Editing a nanobody against a Chloroflexota 2Fe-2S ferredoxin-type protein

The target was a 2Fe-2S ferredoxin-type domain-containing protein from Chloroflexota, possibly just one domain of it. The site lay mainly on strands and loops, mixing hydrophobic and charged side chains.

Target sequence: MPKLTIRPLNVEIEAPEGATIMAAAQAQGYYWPTTCGGEGRCTTCACLVLRGMEHLSPRGRTEERVLVEERGRQVLEQPVRLACQARVHGGDVDVEKPGVRLPFALSPSSLGLAEGEE

Starting nanobody (VHH): QVQLVESGGGLVQAGGSLRLSCAASERNLLTYTIGWFRQAPGKEREFVAAIRWFSGVTDYADSVKGRFTISRDNNKNTISLQMNSLKPEDTAVYYCAAGDVRYETLRESNADHWGQGTQVTVSS

Computed backbone of the complex, before any changes:
Amino acid sequence: MPKLTIRPLNVEIEAPEGATIMAAAQAQGYYWPTTCGGEGRCTTCACLVLRGMEHLSPRGRTEERVLVEERGRQVLEQPVRLACQARVHGGDVDVEKPGVRLPFALSPSSLGLAEGEE
Amino acid sequence: QVQLVESGGGLVQAGGSLRLSCAASERNLLTYTIGWFRQAPGKEREFVAAIRWFSGVTDYADSVKGRFTISRDNNKNTISLQMNSLKPEDTAVYYCAAGDVRYETLRESNADHWGQGTQVTVSS
């Protein structure tokens, strides 16, 4: 089972073959920042791939267009992917995405625990 | 390829504040951690602070925590170091440096790009 590591949250989750990065995180109860709800029309879900770019599906034409429109053509030479579009195949992936977190009902802070800073 | 230019150094009295800036020539900094090192006369260059460009996650040397704040400006391709409560011990040449974001920490050994340095002098 491929593993997805998400920083700075610093969690490791199971990412089934063919799942998008965002869907894998959502299946484990994490909130992933998005404005278009994962339809691939915005870059809010974008993440930086630290390791395992070769284990992700190629960018489709729509993903490339949205990334270029928001961040310039040079972004295609960088390991930036739309987490709602990039699918995990054949290995582990490490990503950086600020704002990924457990929702209120699953957060230790909602239970009165003082371990995490929010 | 990435060129870094520091500015904002100078002379300041102890307890004062100073703001350093570092301008980067590269338009897309997403794969960089950028930060500051300093070297006082007769000492080895030491880490001060860094920020991961994509996430905004920061790291600080213990000697500057609570006094210095690193920030970035995506629109201007710059980072800044706000230095408050300055001490004579903060006197040094301050260097902007950049390294690959895949390293967990920015270190002198993994910083591939360096500025020329700017002098900060804190008088008592």
């Amino acid at each position: 089972m491929p593993k997805l590591t998400i920083r700075p949250l610093n969690v490791e989750i199971e990412a089934p073959e063919g799942a998008t990065i965002m869907a894998a995180a959502q299946a484990q109860g994490y909130y992933w920042p998005t404005t278009c709800g994962g339809e691939g029309r915005c870059t809010t879900c974008a993440c930086l791939v630290l390791r395992g770019m070769e284990h992700l599906s190629p960018r489709g034409r729509t993903e490339e267009r949205v990334l270029v429109e928001e961040r310039g053509r040079q972004v295609l030479e960088q390991p930036v992917r739309l987490a709602c579009q990039a699918r995990v195949h054949g290995g582990d992936v490490d990503v950086e995405k600020p704002g990924v977190r457990l929702p209120f009902a699953l957060s230790p802070s909602s239970l009165g625990l003082a371990e995490g800073e929010e | 390829q990435v060129q870094l230019v520091e500015s904002g150094g100078g002379l300041v009295q102890a307890g004062g504040s100073l703001r350093l800036s570092c301008a980067a020539s590269e338009r897309n900094l997403l794969t960089y951690t950028i930060g500051w090192f300093r070297q006082a006369p007769g000492k080895e260059r030491e880490f001060v602070a860094a920020i991961r460009w994509f996430s905004g996650v920061t790291d600080y040397a213990d000697s500057v925590k609570g006094r210095f704040t690193i920030s970035r400006d995506n629109n201007k391709n710059t980072i800044s170091l706000q230095m408050n409560s300055l001490k004579p011990e903060d006197t040094a040449v301050y260097y902007c440096a950049a390294g690959d974001v895949r390293y967990e920490t920015l270190r002198e050994s993994n910083a591939d790009h360096w500025g020329q340095g700017t002098q900060v002098t804190v008088s008592s």

Numbering runs sequentially along each chain, with no antibody scheme. At the start, the binder's CDR2 gathered Arg52, Phe54 and Ser55 around target Glu96, while binder Val57 rested on target Pro8. CDR1 touched the target's Gln78 and Pro79, and CDR3 reached its Leu50.

A script chose the edits, applying them each time to the working design, meaning the best so far. Every structure here, and every gain, loss or tie in binding, was computed rather than measured.

1. Serine 55 to aspartate, in CDR2: a much worse predicted binder. The serine had hydrogen-bonded to target Glu96, including through the backbone, and packed against it and Pro98. The variant had no reliable pose, plausibly because a carboxylate beside Glu96 would be repelled.

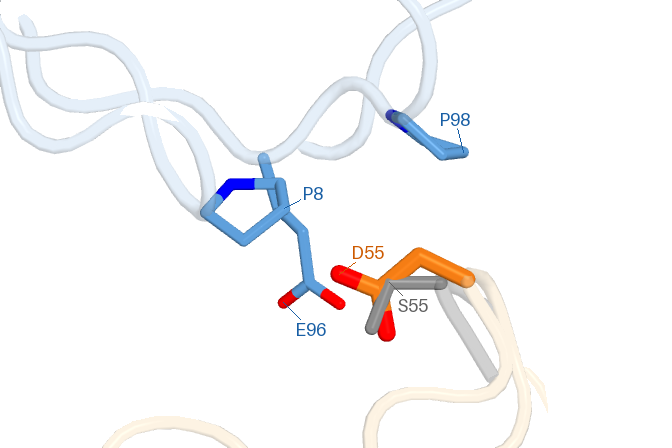
Serine 55 to aspartate, laid onto the earlier pose, with the old side chain gray, the new one orange and target Pro8, Glu96 and Pro98 blue. Each close-up shows one of several predicted models, with close polar atoms joined by dashes; the description keeps to bonds found in a majority of the models.

2. With threonine 31 changed to serine and phenylalanine 54 to leucine, the binder was predicted to bind less strongly. Thr31 in CDR1 had rested on target Pro79, and Phe54 had covered target Cys47, Leu48, Glu96 and Pro98. The variant could not be placed with confidence. Both smaller side chains probably offered less packing surface, but neither could be blamed alone.

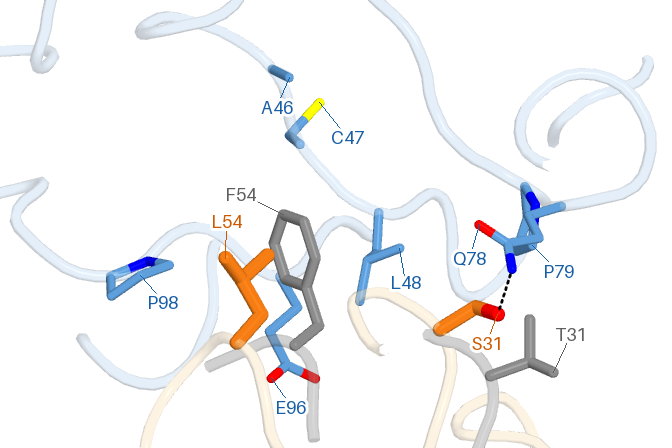
Threonine 31 to serine and phenylalanine 54 to leucine, with target Cys47, Leu48, Pro79, Glu96 and Pro98.

3. The variant with arginine 27 to tyrosine and leucine 30 to arginine was expected to bind more weakly than the working design. Both CDR1 residues had only grazed the target, Arg27 at Gln74 and Leu30 at Leu48, Val75 and Val80. No dependable pose emerged. A positive charge near target Arg71 may have been unfavorable, though the tyrosine could also have contributed.

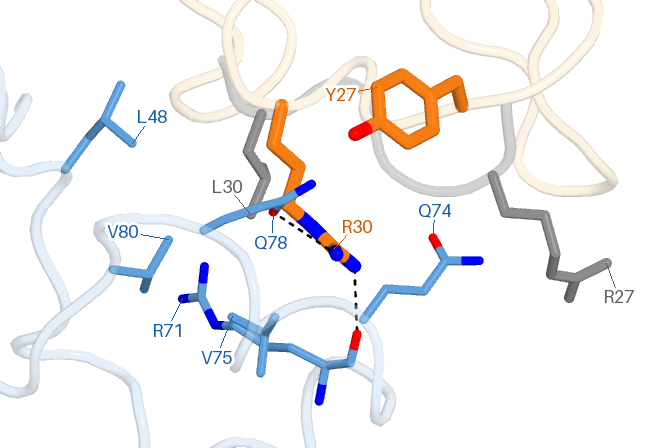
Arginine 27 to tyrosine and leucine 30 to arginine, with target Leu48, Arg71, Gln74, Val75 and Val80.

4. Isoleucine 34 to methionine in CDR1, with asparagine 110 to aspartate in CDR3: a worse binder by prediction. Neither original residue had touched the target consistently, and the variant's placement was uncertain, so the contacts did not explain the loss.

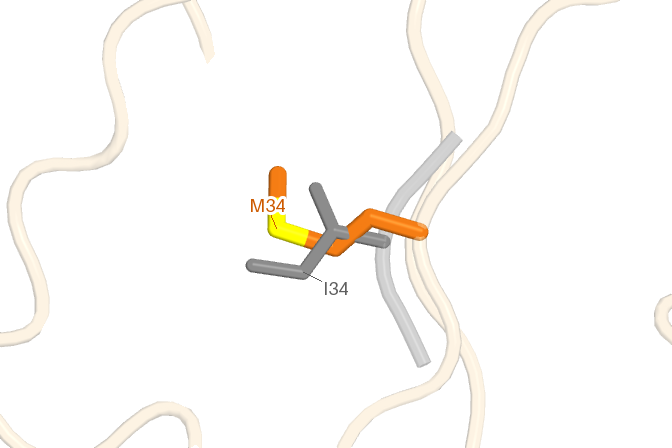
Isoleucine 34 to methionine, with no target residue close enough to draw.

5. Edited from serine 55 to lysine, the binder was computed to hold the target less strongly. The serine's hydrogen bonds to target Glu96 gave way to an uncertain pose. Lysine could in principle pair with a glutamate, so losses with both charges suggested that size and hydrogen-bond geometry mattered here.

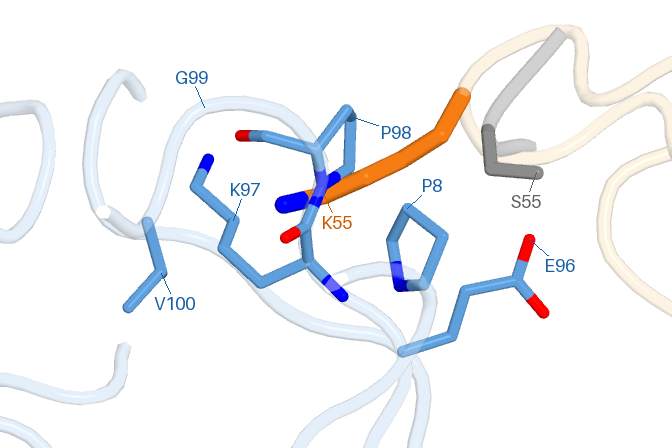
Serine 55 to lysine, laid onto the earlier pose near target Pro8, Glu96, Lys97 and Pro98.

6. The variant combining arginine 27 to asparagine with valine 57 to isoleucine was expected to bind more tightly. Asn27 made no steady contact where arginine had brushed target Gln74, and Ile57 sat on target Pro8 as valine had. Binder Arg52 also gained packing against target Glu96. The contacts did not reveal which edit helped, and both entered the working design.

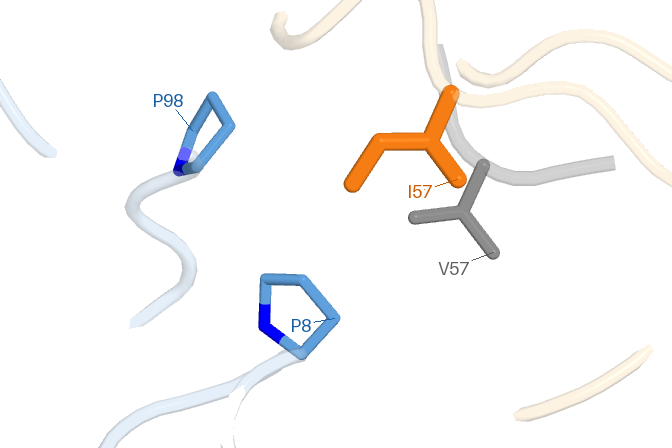
Valine 57 to isoleucine, with target Pro8 and Pro98.

7. Serine 55 to threonine: a far worse binder in the computation. Serine had hydrogen-bonded to target Glu96 and lain against it and Pro98, whereas the variant found no convincing placement. Threonine keeps the hydroxyl and adds only a methyl group, which suggested very little spare room.

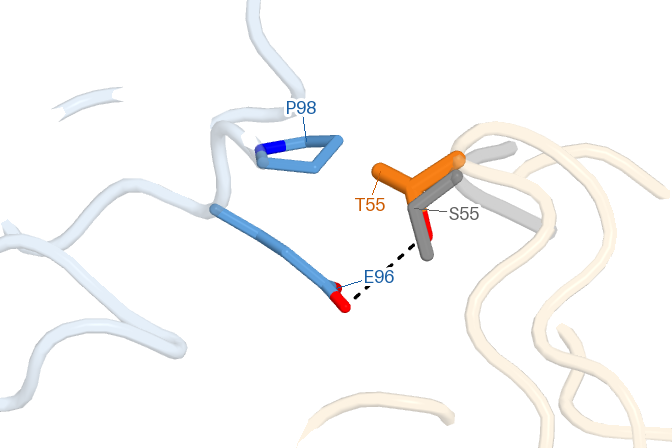
Serine 55 to threonine, with target Glu96 and Pro98.

8. With arginine 52 changed to glutamine and arginine 102 to histidine, the binder was predicted to bind much less strongly. Arg52 had formed a salt bridge with target Glu96, and Arg102 in CDR3 had leaned on target Leu50 and Arg51. The new pose was unreliable. Neutral glutamine cannot form that bridge, a likely cost, although the edits were not separated.

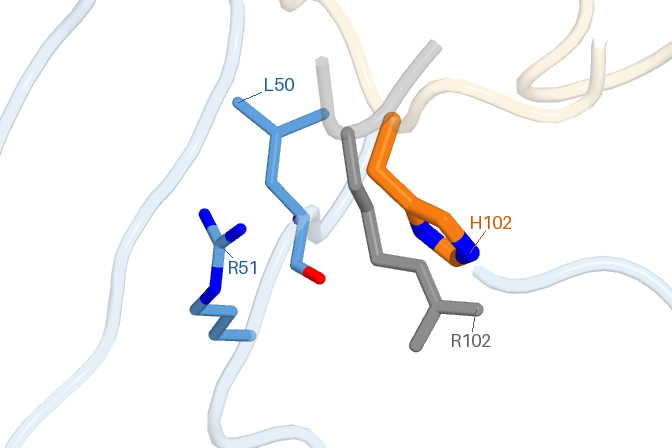
Arginine 102 to histidine, laid onto the earlier pose beside target Leu50 and Arg51.

9. The variant carrying asparagine 28 to threonine and serine 55 to arginine was expected to bind far more weakly. Asn28 in CDR1 had touched target Gln74 and Gln78, while Ser55 had held target Glu96. No trustworthy pose remained. Crowding by arginine would fit the earlier results at position 55, but the threonine's share was unknown.

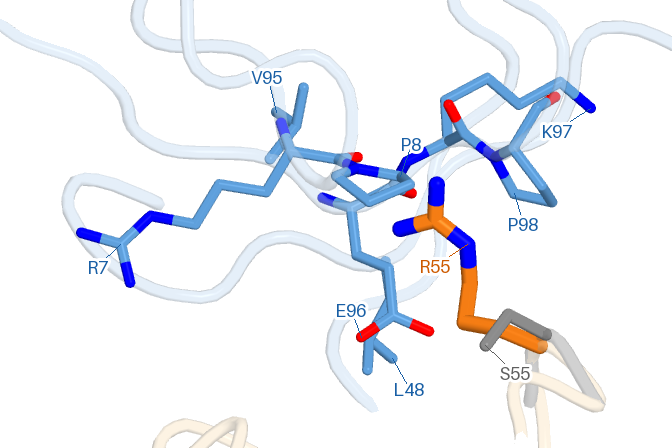
Serine 55 to arginine, laid onto the earlier pose among target Arg7, Pro8, Glu96 and Pro98.

10. Asparagine 28 to tyrosine: essentially no change in predicted binding. The ring met the same target residues, Gln74 and Gln78, while binder Val101 lost its contact with target Leu50. The extra bulk apparently brought no net benefit, and the edit was not kept.

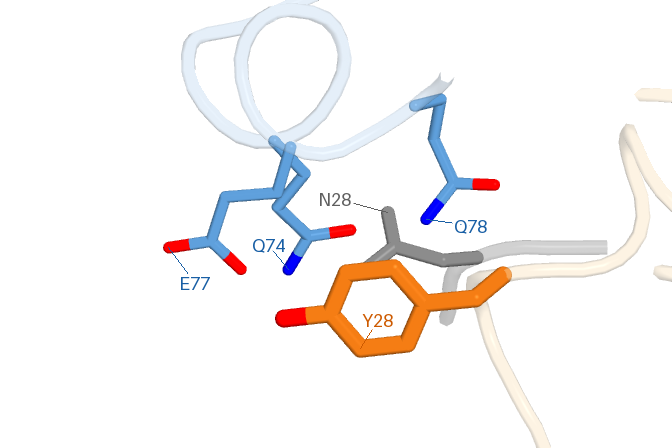
Asparagine 28 to tyrosine, with target Gln74, Glu77 and Gln78.

11. Edited from threonine 105 to arginine, the binder was modelled as binding about as strongly. This CDR3 position had no lasting target contact with either side chain, which probably explained the tolerance. The working design kept threonine.

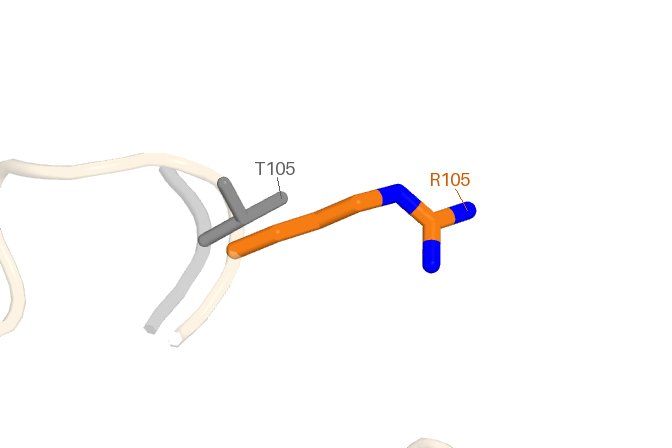
Threonine 105 to arginine, with no target residue near enough to show.

12. The valine 101 to isoleucine variant was expected to bind much more weakly than the working design. Val101 in CDR3 had packed against target Leu50, and the variant could not be positioned reliably. Both side chains are hydrophobic and branched, so one extra carbon may have overfilled a snug contact.

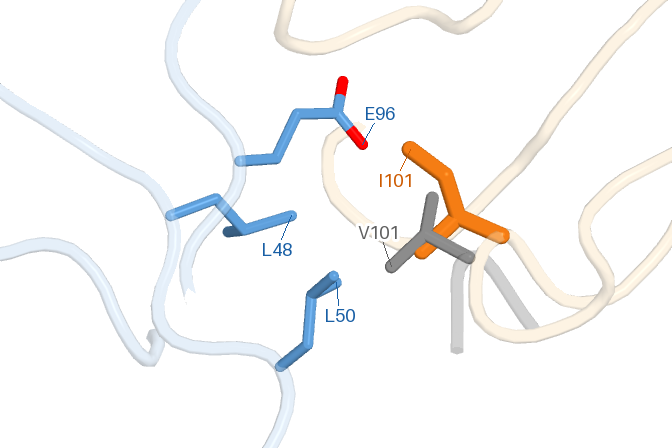
Valine 101 to isoleucine, with target Leu48, Leu50 and Glu96.

13. Threonine 31 to tyrosine with arginine 52 to serine: a much poorer predicted binder. Thr31 had contacted target Pro79 and Arg52 had paired with target Glu96, but the variant's pose was unresolved. Losing the salt bridge was again a plausible cause, as was crowding of the target loop by tyrosine.

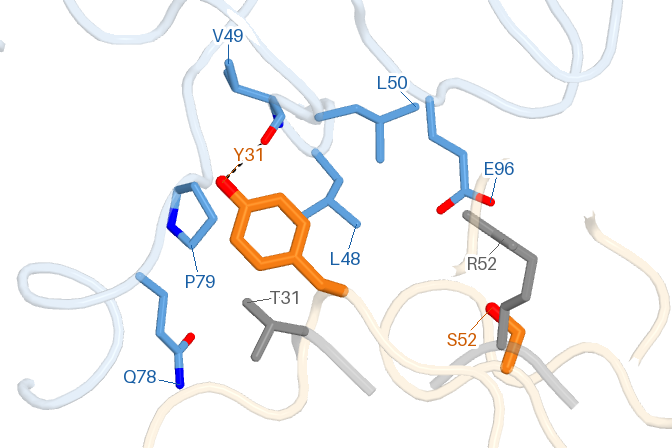
Threonine 31 to tyrosine and arginine 52 to serine, with target Leu48, Gln78, Pro79 and Glu96.

14. With leucine 30 changed to aspartate, the binder was predicted to bind far more strongly. Leucine had lain against target Gln78, whereas aspartate formed a salt bridge with Arg71 on a target helix, and the pose shifted. Binder Thr31 gained packing on target Gln78, and binder Phe54 on target Lys97 and Pro98. Meanwhile, binder Asn28 and Ser55 let go of target Gln78 and Pro98, respectively. The charge pair probably anchored CDR1, consistent with the loss when variant 3 included arginine here. Asp30 was carried forward.

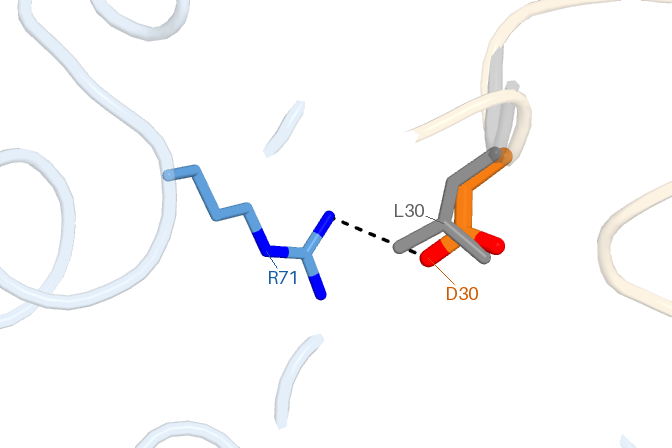
Leucine 30 to aspartate beside target Arg71, with the old binder laid onto the new pose.

15. The variant with asparagine 28 to tyrosine and isoleucine 57 to valine was expected to bind more tightly. Asn28 had only skimmed target Arg71, while Tyr28 packed against both Glu70 and Arg71. Binder position 57 stayed on target Pro8. The shifted pose may have offered the ring a surface it lacked in variant 10, though the return to valine could also have contributed. Both edits were kept.

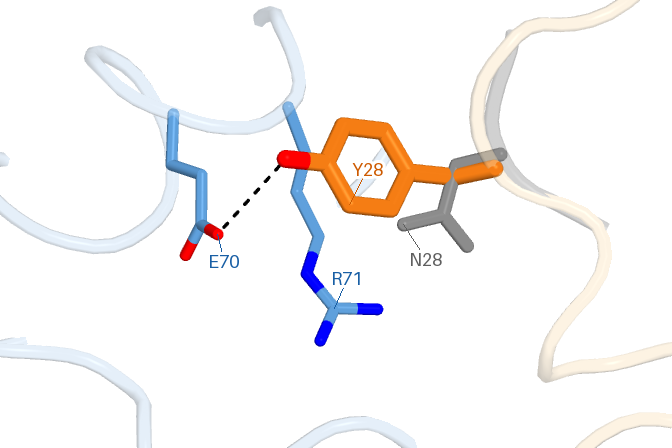
Asparagine 28 to tyrosine, with target Glu70 and Arg71.

Variant 15 was the best overall, with a confidently modelled interface and far better predicted binding than the start. Its net edits all lay in CDR1: arginine 27 to asparagine, asparagine 28 to tyrosine and leucine 30 to aspartate.

Final sequence: QVQLVESGGGLVQAGGSLRLSCAASENYLDTYTIGWFRQAPGKEREFVAAIRWFSGVTDYADSVKGRFTISRDNNKNTISLQMNSLKPEDTAVYYCAAGDVRYETLRESNADHWGQGTQVTVSS

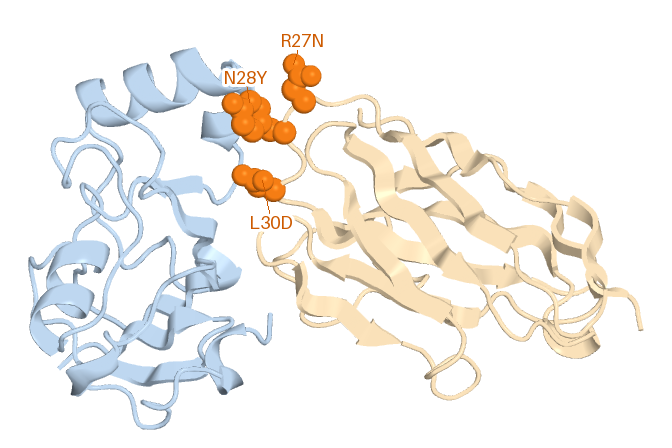
The whole final complex, with the target pale blue, the binder pale orange and side chains that differ from the start as orange spheres.

The predictions favored a binder that surrounded target Glu96 with CDR2: arginine at 52 for the salt bridge, a small hydrogen-bonding serine at 55, and an aromatic ring at 54 reaching target Cys47, Leu48 and Pro98. Either valine or isoleucine at 57 covered target Pro8. In CDR1 they favored aspartate at 30 facing target Arg71, probably with tyrosine at 28 alongside, and threonine at 31 on target Gln78 and Pro79. In CDR3, Val101 and Arg102 covered target Leu50, while binder Glu104, never edited, paired with target Arg7.

The clearest things to avoid were larger or charged residues at binder position 55 and extra bulk at 101. Replacing Arg52, shrinking Phe54 and placing a positive charge at 30 also looked unfavorable, though each was seen only alongside another edit.